Scientist: The target is an ArsR/SmtB family transcription factor from Mesorhizobium, with this sequence: MVSTNLLIRADEAADFLTVVGSPHRLLILLQLRTGAEVSVNALAEHLQIPQPLLSMHLRTLRRLRLVQTRRDSQRVYYSCNSSRVWALFSFLEEFYGEGDSEAEMRSAPAAAS

The starting design is this minibinder: SDYYEEAFRELAKYAGLTEEEMYAMIRDFVEDMEEDDDADDEEEQANYQFFKRMIEVYRRKNQ

How does it sit?

Colleague: All structures and binding effects here are computed, not measured. Three binder helices gather around the target's Pro50, Pro52, Leu53 and Met56, covering them with mostly nonpolar side chains. The binder's Asn47 hydrogen-bonds to target Ser55, while its Asp32, Asp36 and Glu44 form salt bridges with target Arg59. Each trial is compared with the reference, the best design so far.

Scientist: Consider arginine in place of Asn47, in the binder's third helix. Does it raise, lower or preserve predicted binding?

Colleague: It lowers it sharply, leaving no reliable pose. Asn47 rests on target Pro52 and bonds to Ser55. Arginine is probably too long for that spot, and brings positive charge toward an arginine-rich surface.

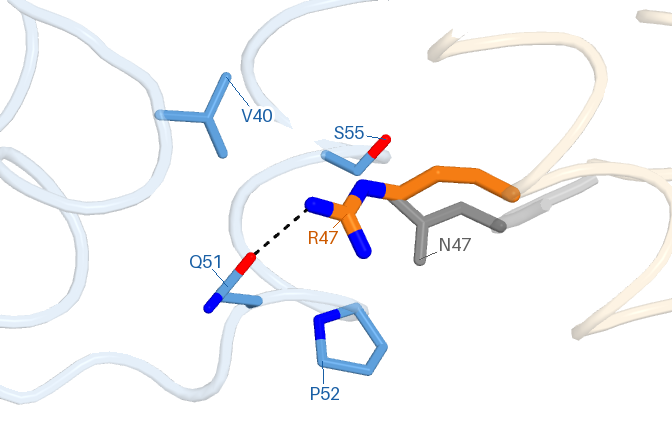
Arginine in place of Asn47 near target Gln51, Pro52 and Ser55, with the old side chain gray, the new one orange and target residues blue. Here and below, any dashes link polar atoms that lie close in one sampled model; the text goes by what most predictions agree on, which may be fewer bonds.

Scientist: Is the binder predicted to be worse with phenylalanine in place of Tyr14, in the first helix?

Colleague: No, it is predicted to bind better, and becomes the reference. Tyrosine touches target Pro50, whereas phenylalanine also reaches His24, Ile49 and Leu53. This largely nonpolar patch may accommodate tyrosine's hydroxyl poorly.

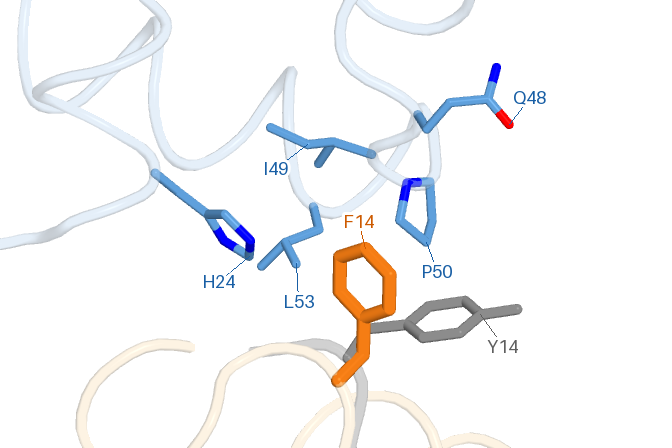
Phenylalanine in place of Tyr14, with target His24, Ile49, Pro50 and Leu53.

Scientist: With phenylalanine in place of Asn47, should it bind less or more avidly than the reference?

Colleague: Less avidly, by the prediction. In the reference, Asn47 hydrogen-bonds to target Gln51 and Ser55. The ring lies against both and against Pro52, but makes neither bond, and packing apparently cannot compensate.

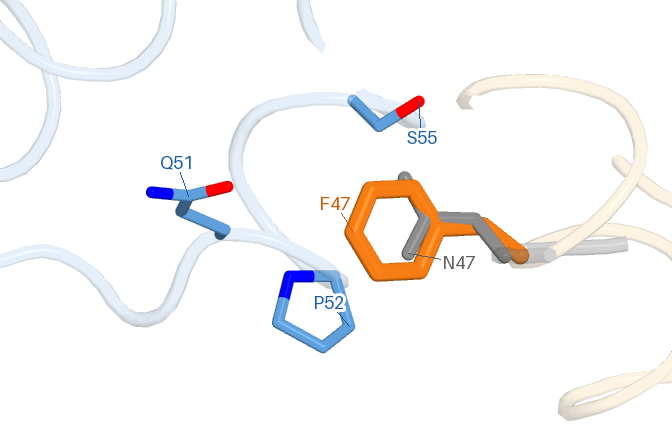
Phenylalanine in place of Asn47, with target Gln51, Pro52 and Ser55.

Scientist: How does tyrosine in place of Ile26, in the second helix, alter recognition of the target?

Colleague: Predicted recognition worsens greatly, and the complex cannot be modelled with confidence. Ile26 presses against target Met56, where a larger ring with a polar tip may not fit.

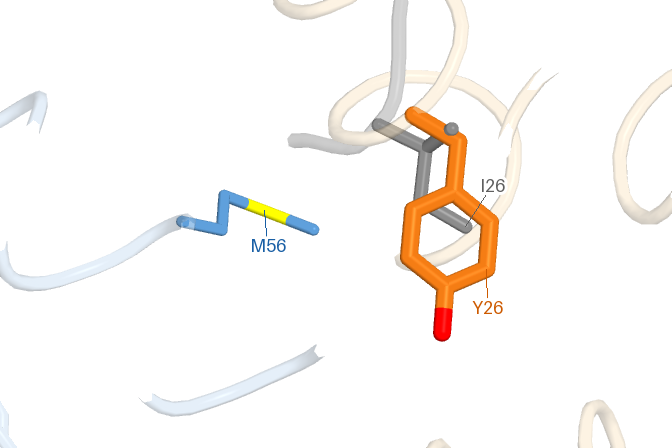
Tyrosine in place of Ile26, beside target Met56.

Scientist: If we put methionine in place of Asp41, in the loop before the third helix, do we lose affinity?

Colleague: Yes, predicted affinity falls steeply, with no dependable pose. Asp41 only grazes target Arg71 and Val76, so its contacts don't explain this. Its charge may matter, or it may shape the loop.

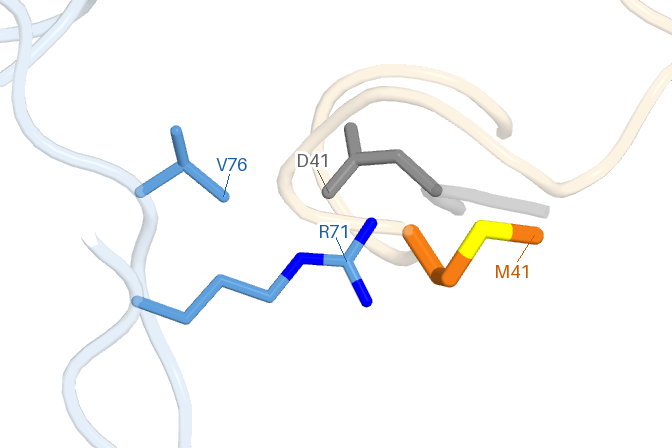
Methionine in place of Asp41, with target Arg71 and Val76.

Scientist: Consider lysine in place of Met22, in the second helix. What happens to predicted binding?

Colleague: It drops a long way, and the binder's placement becomes uncertain. Met22 merely brushes target Leu53 and Met56, but a charge beside those greasy residues could be costly, or could disturb the binder's own core.

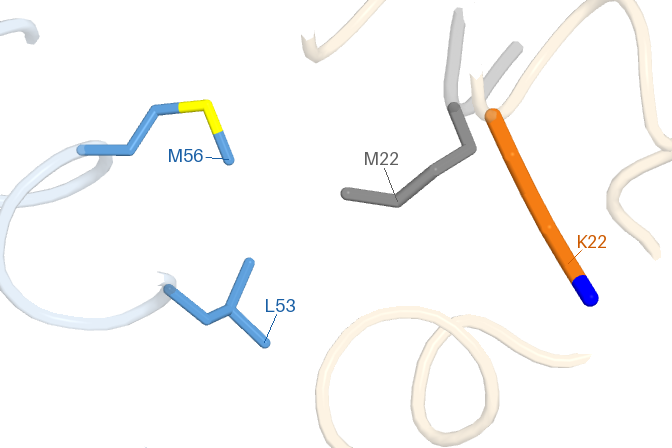
Lysine in place of Met22, laid onto the earlier design's pose, with target Leu53 and Met56.

Scientist: Is it a worse binder with phenylalanine in place of Met33 in the second helix, plus lysine in place of Glu43 and proline in place of Phe51 in the third?

Colleague: Yes, it is predicted to bind far worse, with no trustworthy pose. In the reference, Met33 contacts target Arg59, Glu43 bonds to target Gln51, and Phe51 covers target Pro52 and Met56. Proline can break a helix and lysine reverses a charge, but the trial cannot apportion blame.

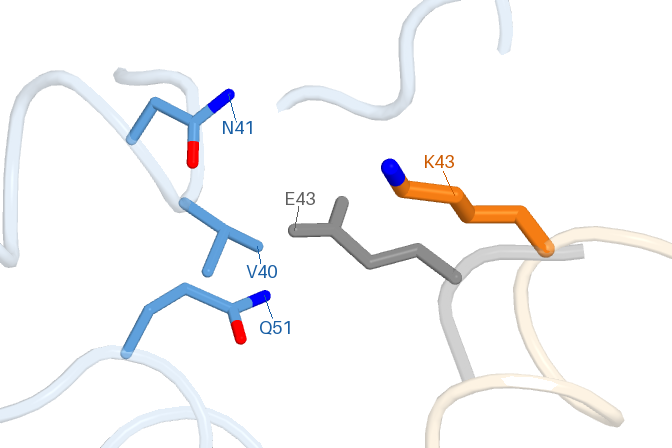
Lysine in place of Glu43, laid onto the earlier design's pose, with target Val40, Asn41 and Gln51.

Scientist: Would arginine in place of Phe29, in the second helix, make it bind less or more avidly?

Colleague: Much less avidly, the prediction says, and no convincing complex emerges. Phe29 lies across target Met56 and Arg59. Arginine presumably gives up that nonpolar cover while setting one positive charge beside another.

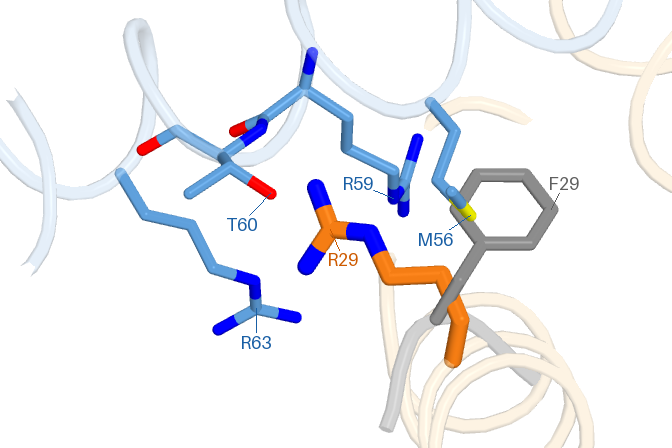
Arginine in place of Phe29, with target Met56, Arg59, Thr60 and Arg63.

Scientist: How does recognition change with histidine in place of Met33, asparagine in place of the loop's Asp40, and proline in place of the third helix's Glu44?

Colleague: It is predicted to worsen severely, with the pose unresolved. Glu44's salt bridges to target Arg59 and Arg62 are impossible for proline, which may also distort the helix. Still, changing Met33, against Arg59, or Asp40, just touching target Arg71, could contribute.

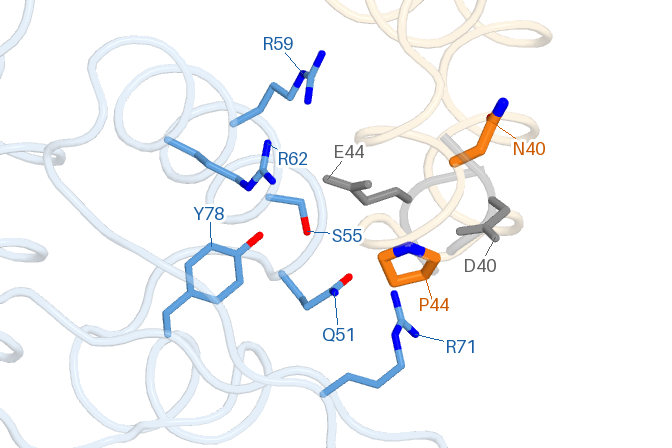
Proline in place of Glu44 and asparagine in place of Asp40, with target Arg59, Arg62 and Arg71.

Scientist: Do we lose affinity with phenylalanine in place of the second helix's Met25, serine in place of the loop's Asp36, and tyrosine in place of Glu44?

Colleague: Yes, a great deal in the prediction, which finds no secure pose. Two acidic partners of target Arg59 disappear, and a rigid ring replaces the flexible methionine against target Met56 and His57. Either change could hurt.

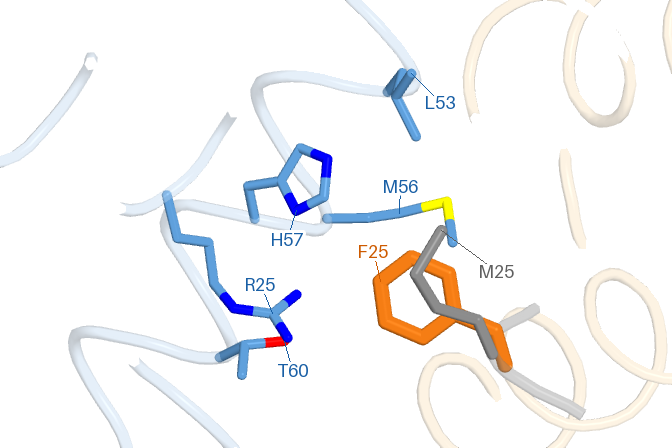
Phenylalanine in place of Met25, with target Arg25, Leu53, Met56 and His57.

Scientist: Consider glutamine in place of Met25, leucine in place of Ile26 and isoleucine in place of Met33, all in the second helix. Is predicted binding raised, lowered or preserved?

Colleague: Lowered. Glutamine bonds to target Arg25 and still touches Met56, but leaves His57. Leucine and isoleucine keep their predecessors' partners. Elsewhere, the binder's Met22 gains contact with Met56 while its Phe51 loses it. The rearranged packing may be poorer, though no mutation is isolated.

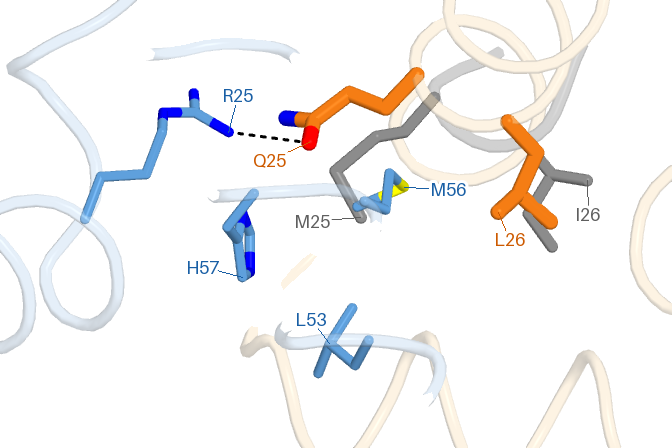
Glutamine in place of Met25 and leucine in place of Ile26, with target Arg25, Met56 and His57.

Scientist: Is the binder worse with lysine in place of Asp32, in the second helix?

Colleague: Yes, it is predicted to bind much worse. The salt bridge with target Arg59 goes, and lysine lies against Arg63 instead. The binder's Asn47 also loses its bond to target Gln51 and its contact with Pro52, suggesting that charge repulsion shifts the wider interface.

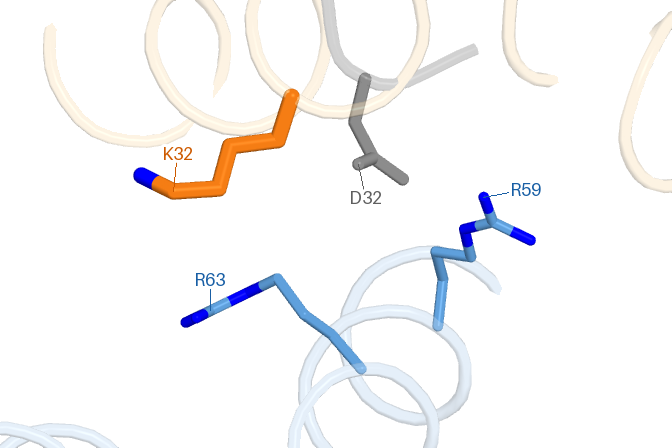
Lysine in place of Asp32, with target Arg59 and Arg63.

Scientist: Take tryptophan in place of both Phe14 and Ile26, with leucine in place of Asn47. Does that bind less or more avidly?

Colleague: Far less avidly, as modelled, with no credible pose. Bulkier rings could crowd the target around Pro50 and Met56, and leucine cannot bond to Gln51 or Ser55. Positions 26 and 47 have already proved sensitive, so this says little about tryptophan at 14.

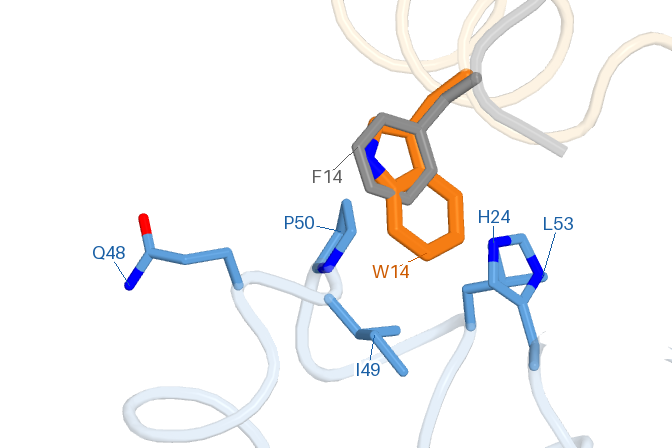
Tryptophan in place of Phe14, with target His24, Ile49, Pro50 and Leu53.

Scientist: How does alanine in place of Phe14 alter recognition?

Colleague: Predicted recognition is about unchanged, so the reference keeps phenylalanine. Alanine retains only target Pro50, and the binder's Met25 leaves His57. However, its Ala15 and Asp41 settle against target Leu53 and Val76, and its Glu42 bonds to Gln74. These gains may compensate. The ring seems dispensable, so its earlier advantage may come from shedding tyrosine's hydroxyl.

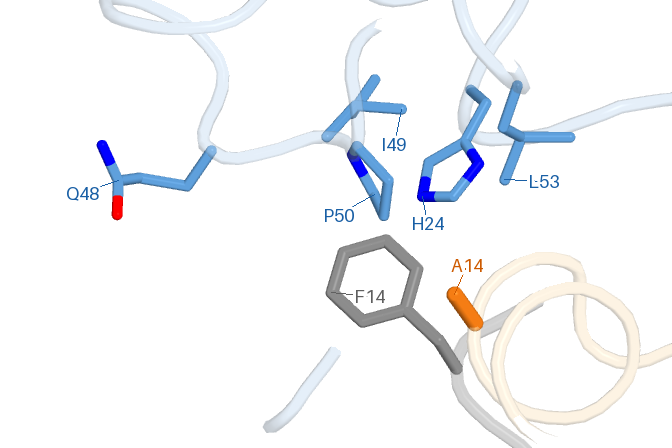
Alanine in place of Phe14, with target His24, Ile49, Pro50 and Leu53.

Scientist: If we put glutamate in place of Ala15, in the first helix, do we lose affinity?

Colleague: No, we gain predicted affinity, and this becomes the reference. Alanine scarcely reaches target His24 and Leu53. Glutamate rests against both and hydrogen-bonds to His24 and His57, so its length and carboxylate appear to suit the histidine pair.

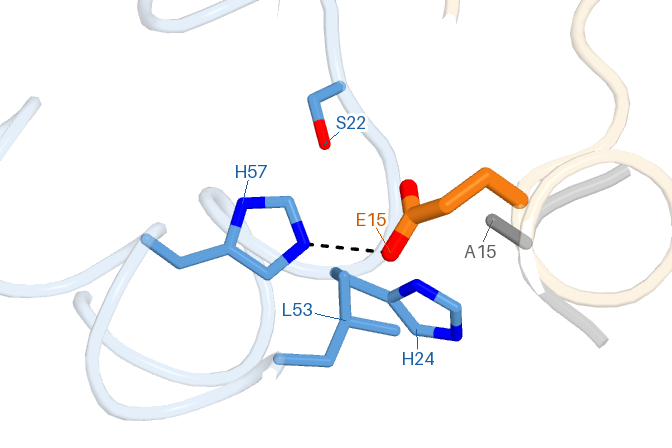
Glutamate in place of Ala15, with target His24, Leu53 and His57.

Scientist: Consider proline in place of the loop's Asp37, tyrosine in place of Glu43 and aspartate in place of Asn47. What do they do to predicted binding?

Colleague: They raise it, and all three enter the reference. Tyrosine gives up glutamate's bond to target Gln51, but packs against it and Val40, and bonds to Asn41. Aspartate keeps the bonds to Gln51 and Ser55 and nestles closer against both. Position 37 has no lasting target contact either way. The binder's Leu11 also gains target Pro50 and Leu53, and its Asp32 gains Arg63. No single mutation can take the credit.

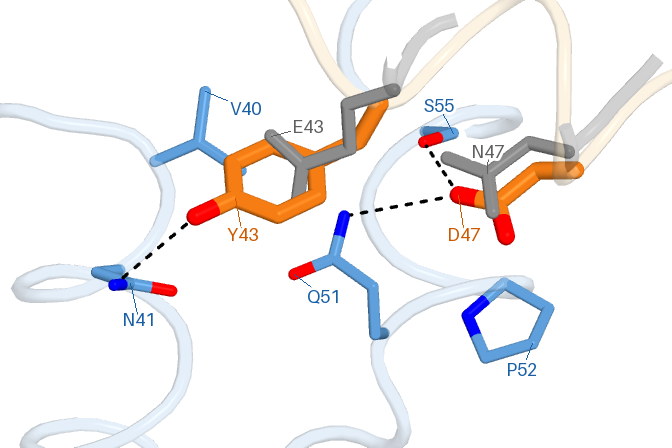
Aspartate in place of Asn47 and tyrosine in place of Glu43, with target Val40, Asn41, Gln51, Pro52 and Ser55.

Scientist: Is it a worse binder with lysine in place of that Asp47?

Colleague: Yes, far worse in the prediction. Lysine still bonds to target Ser55 but loses Gln51. The binder's Glu44 gains a bond to Ser55, yet its Leu11, Asp32 and Asp40 lose contacts with target Pro50, Arg63 and Arg62, respectively. As with arginine, a long positive side chain seems ill suited here.

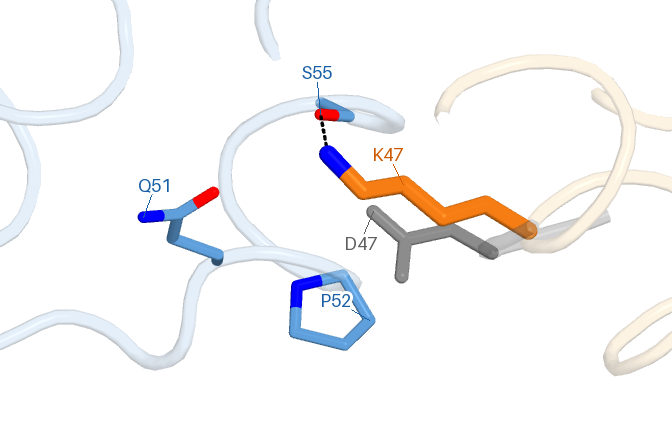
Lysine in place of Asp47, with target Gln51, Pro52 and Ser55.

Scientist: With isoleucine in place of Met33, alanine in place of Asp40 and leucine in place of the third helix's Phe50, does it bind less or more avidly?

Colleague: Less avidly, by the prediction. Isoleucine and leucine keep their partners, target Arg59 and Pro52, but alanine loses the salt bridge to Arg62 and only skims Arg59. The binder's Glu44 picks up Arg62, while its Asp32 loses Arg63 and its Leu11 loses target Pro50. Weaker charge pairing is plausible, though the mutations cannot be separated.

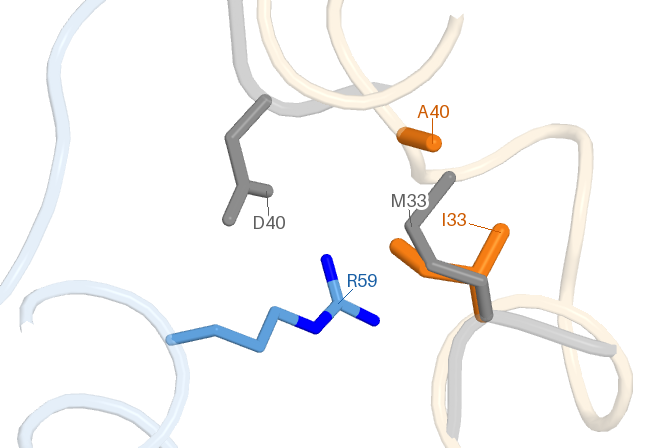
Alanine in place of Asp40 and isoleucine in place of Met33 near target Arg59, with the old binder laid onto the new pose.

Scientist: Which design is best overall?

Colleague: The one carrying Phe14, Glu15, Pro37, Tyr43 and Asp47. It is predicted to bind far better than the start, with a confidently modelled interface: SDYYEEAFRELAKFEGLTEEEMYAMIRDFVEDMEEDPDADDEYEQADYQFFKRMIEVYRRKNQ

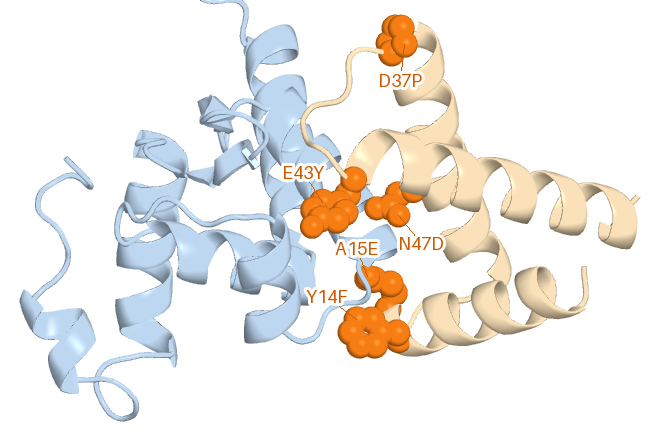
The whole final complex, with the target pale blue, the binder pale orange and side chains that differ from the start as orange spheres.

Scientist: What does this target want from a binder?

Colleague: The predictions favor nonpolar cover for the target's Pro50, Pro52, Leu53 and Met56, supplied by the binder's Leu11, Met25, Ile26, Phe29, Phe50 and Phe51, with phenylalanine or alanine at 14. Around that, they favor glutamate at 15 for the target's histidines, a short hydrogen-bonding residue at 47 for its Gln51 and Ser55, and acids at 32, 36, 40 and 44 for its Arg59, Arg62 and Arg63. Asp41 is worth keeping, while Pro37 and Tyr43 have support only alongside Asp47. They argue against positive charge at 22, 29, 32 or 47, bulky rings at 26 or 47 and, less certainly, proline within the third helix.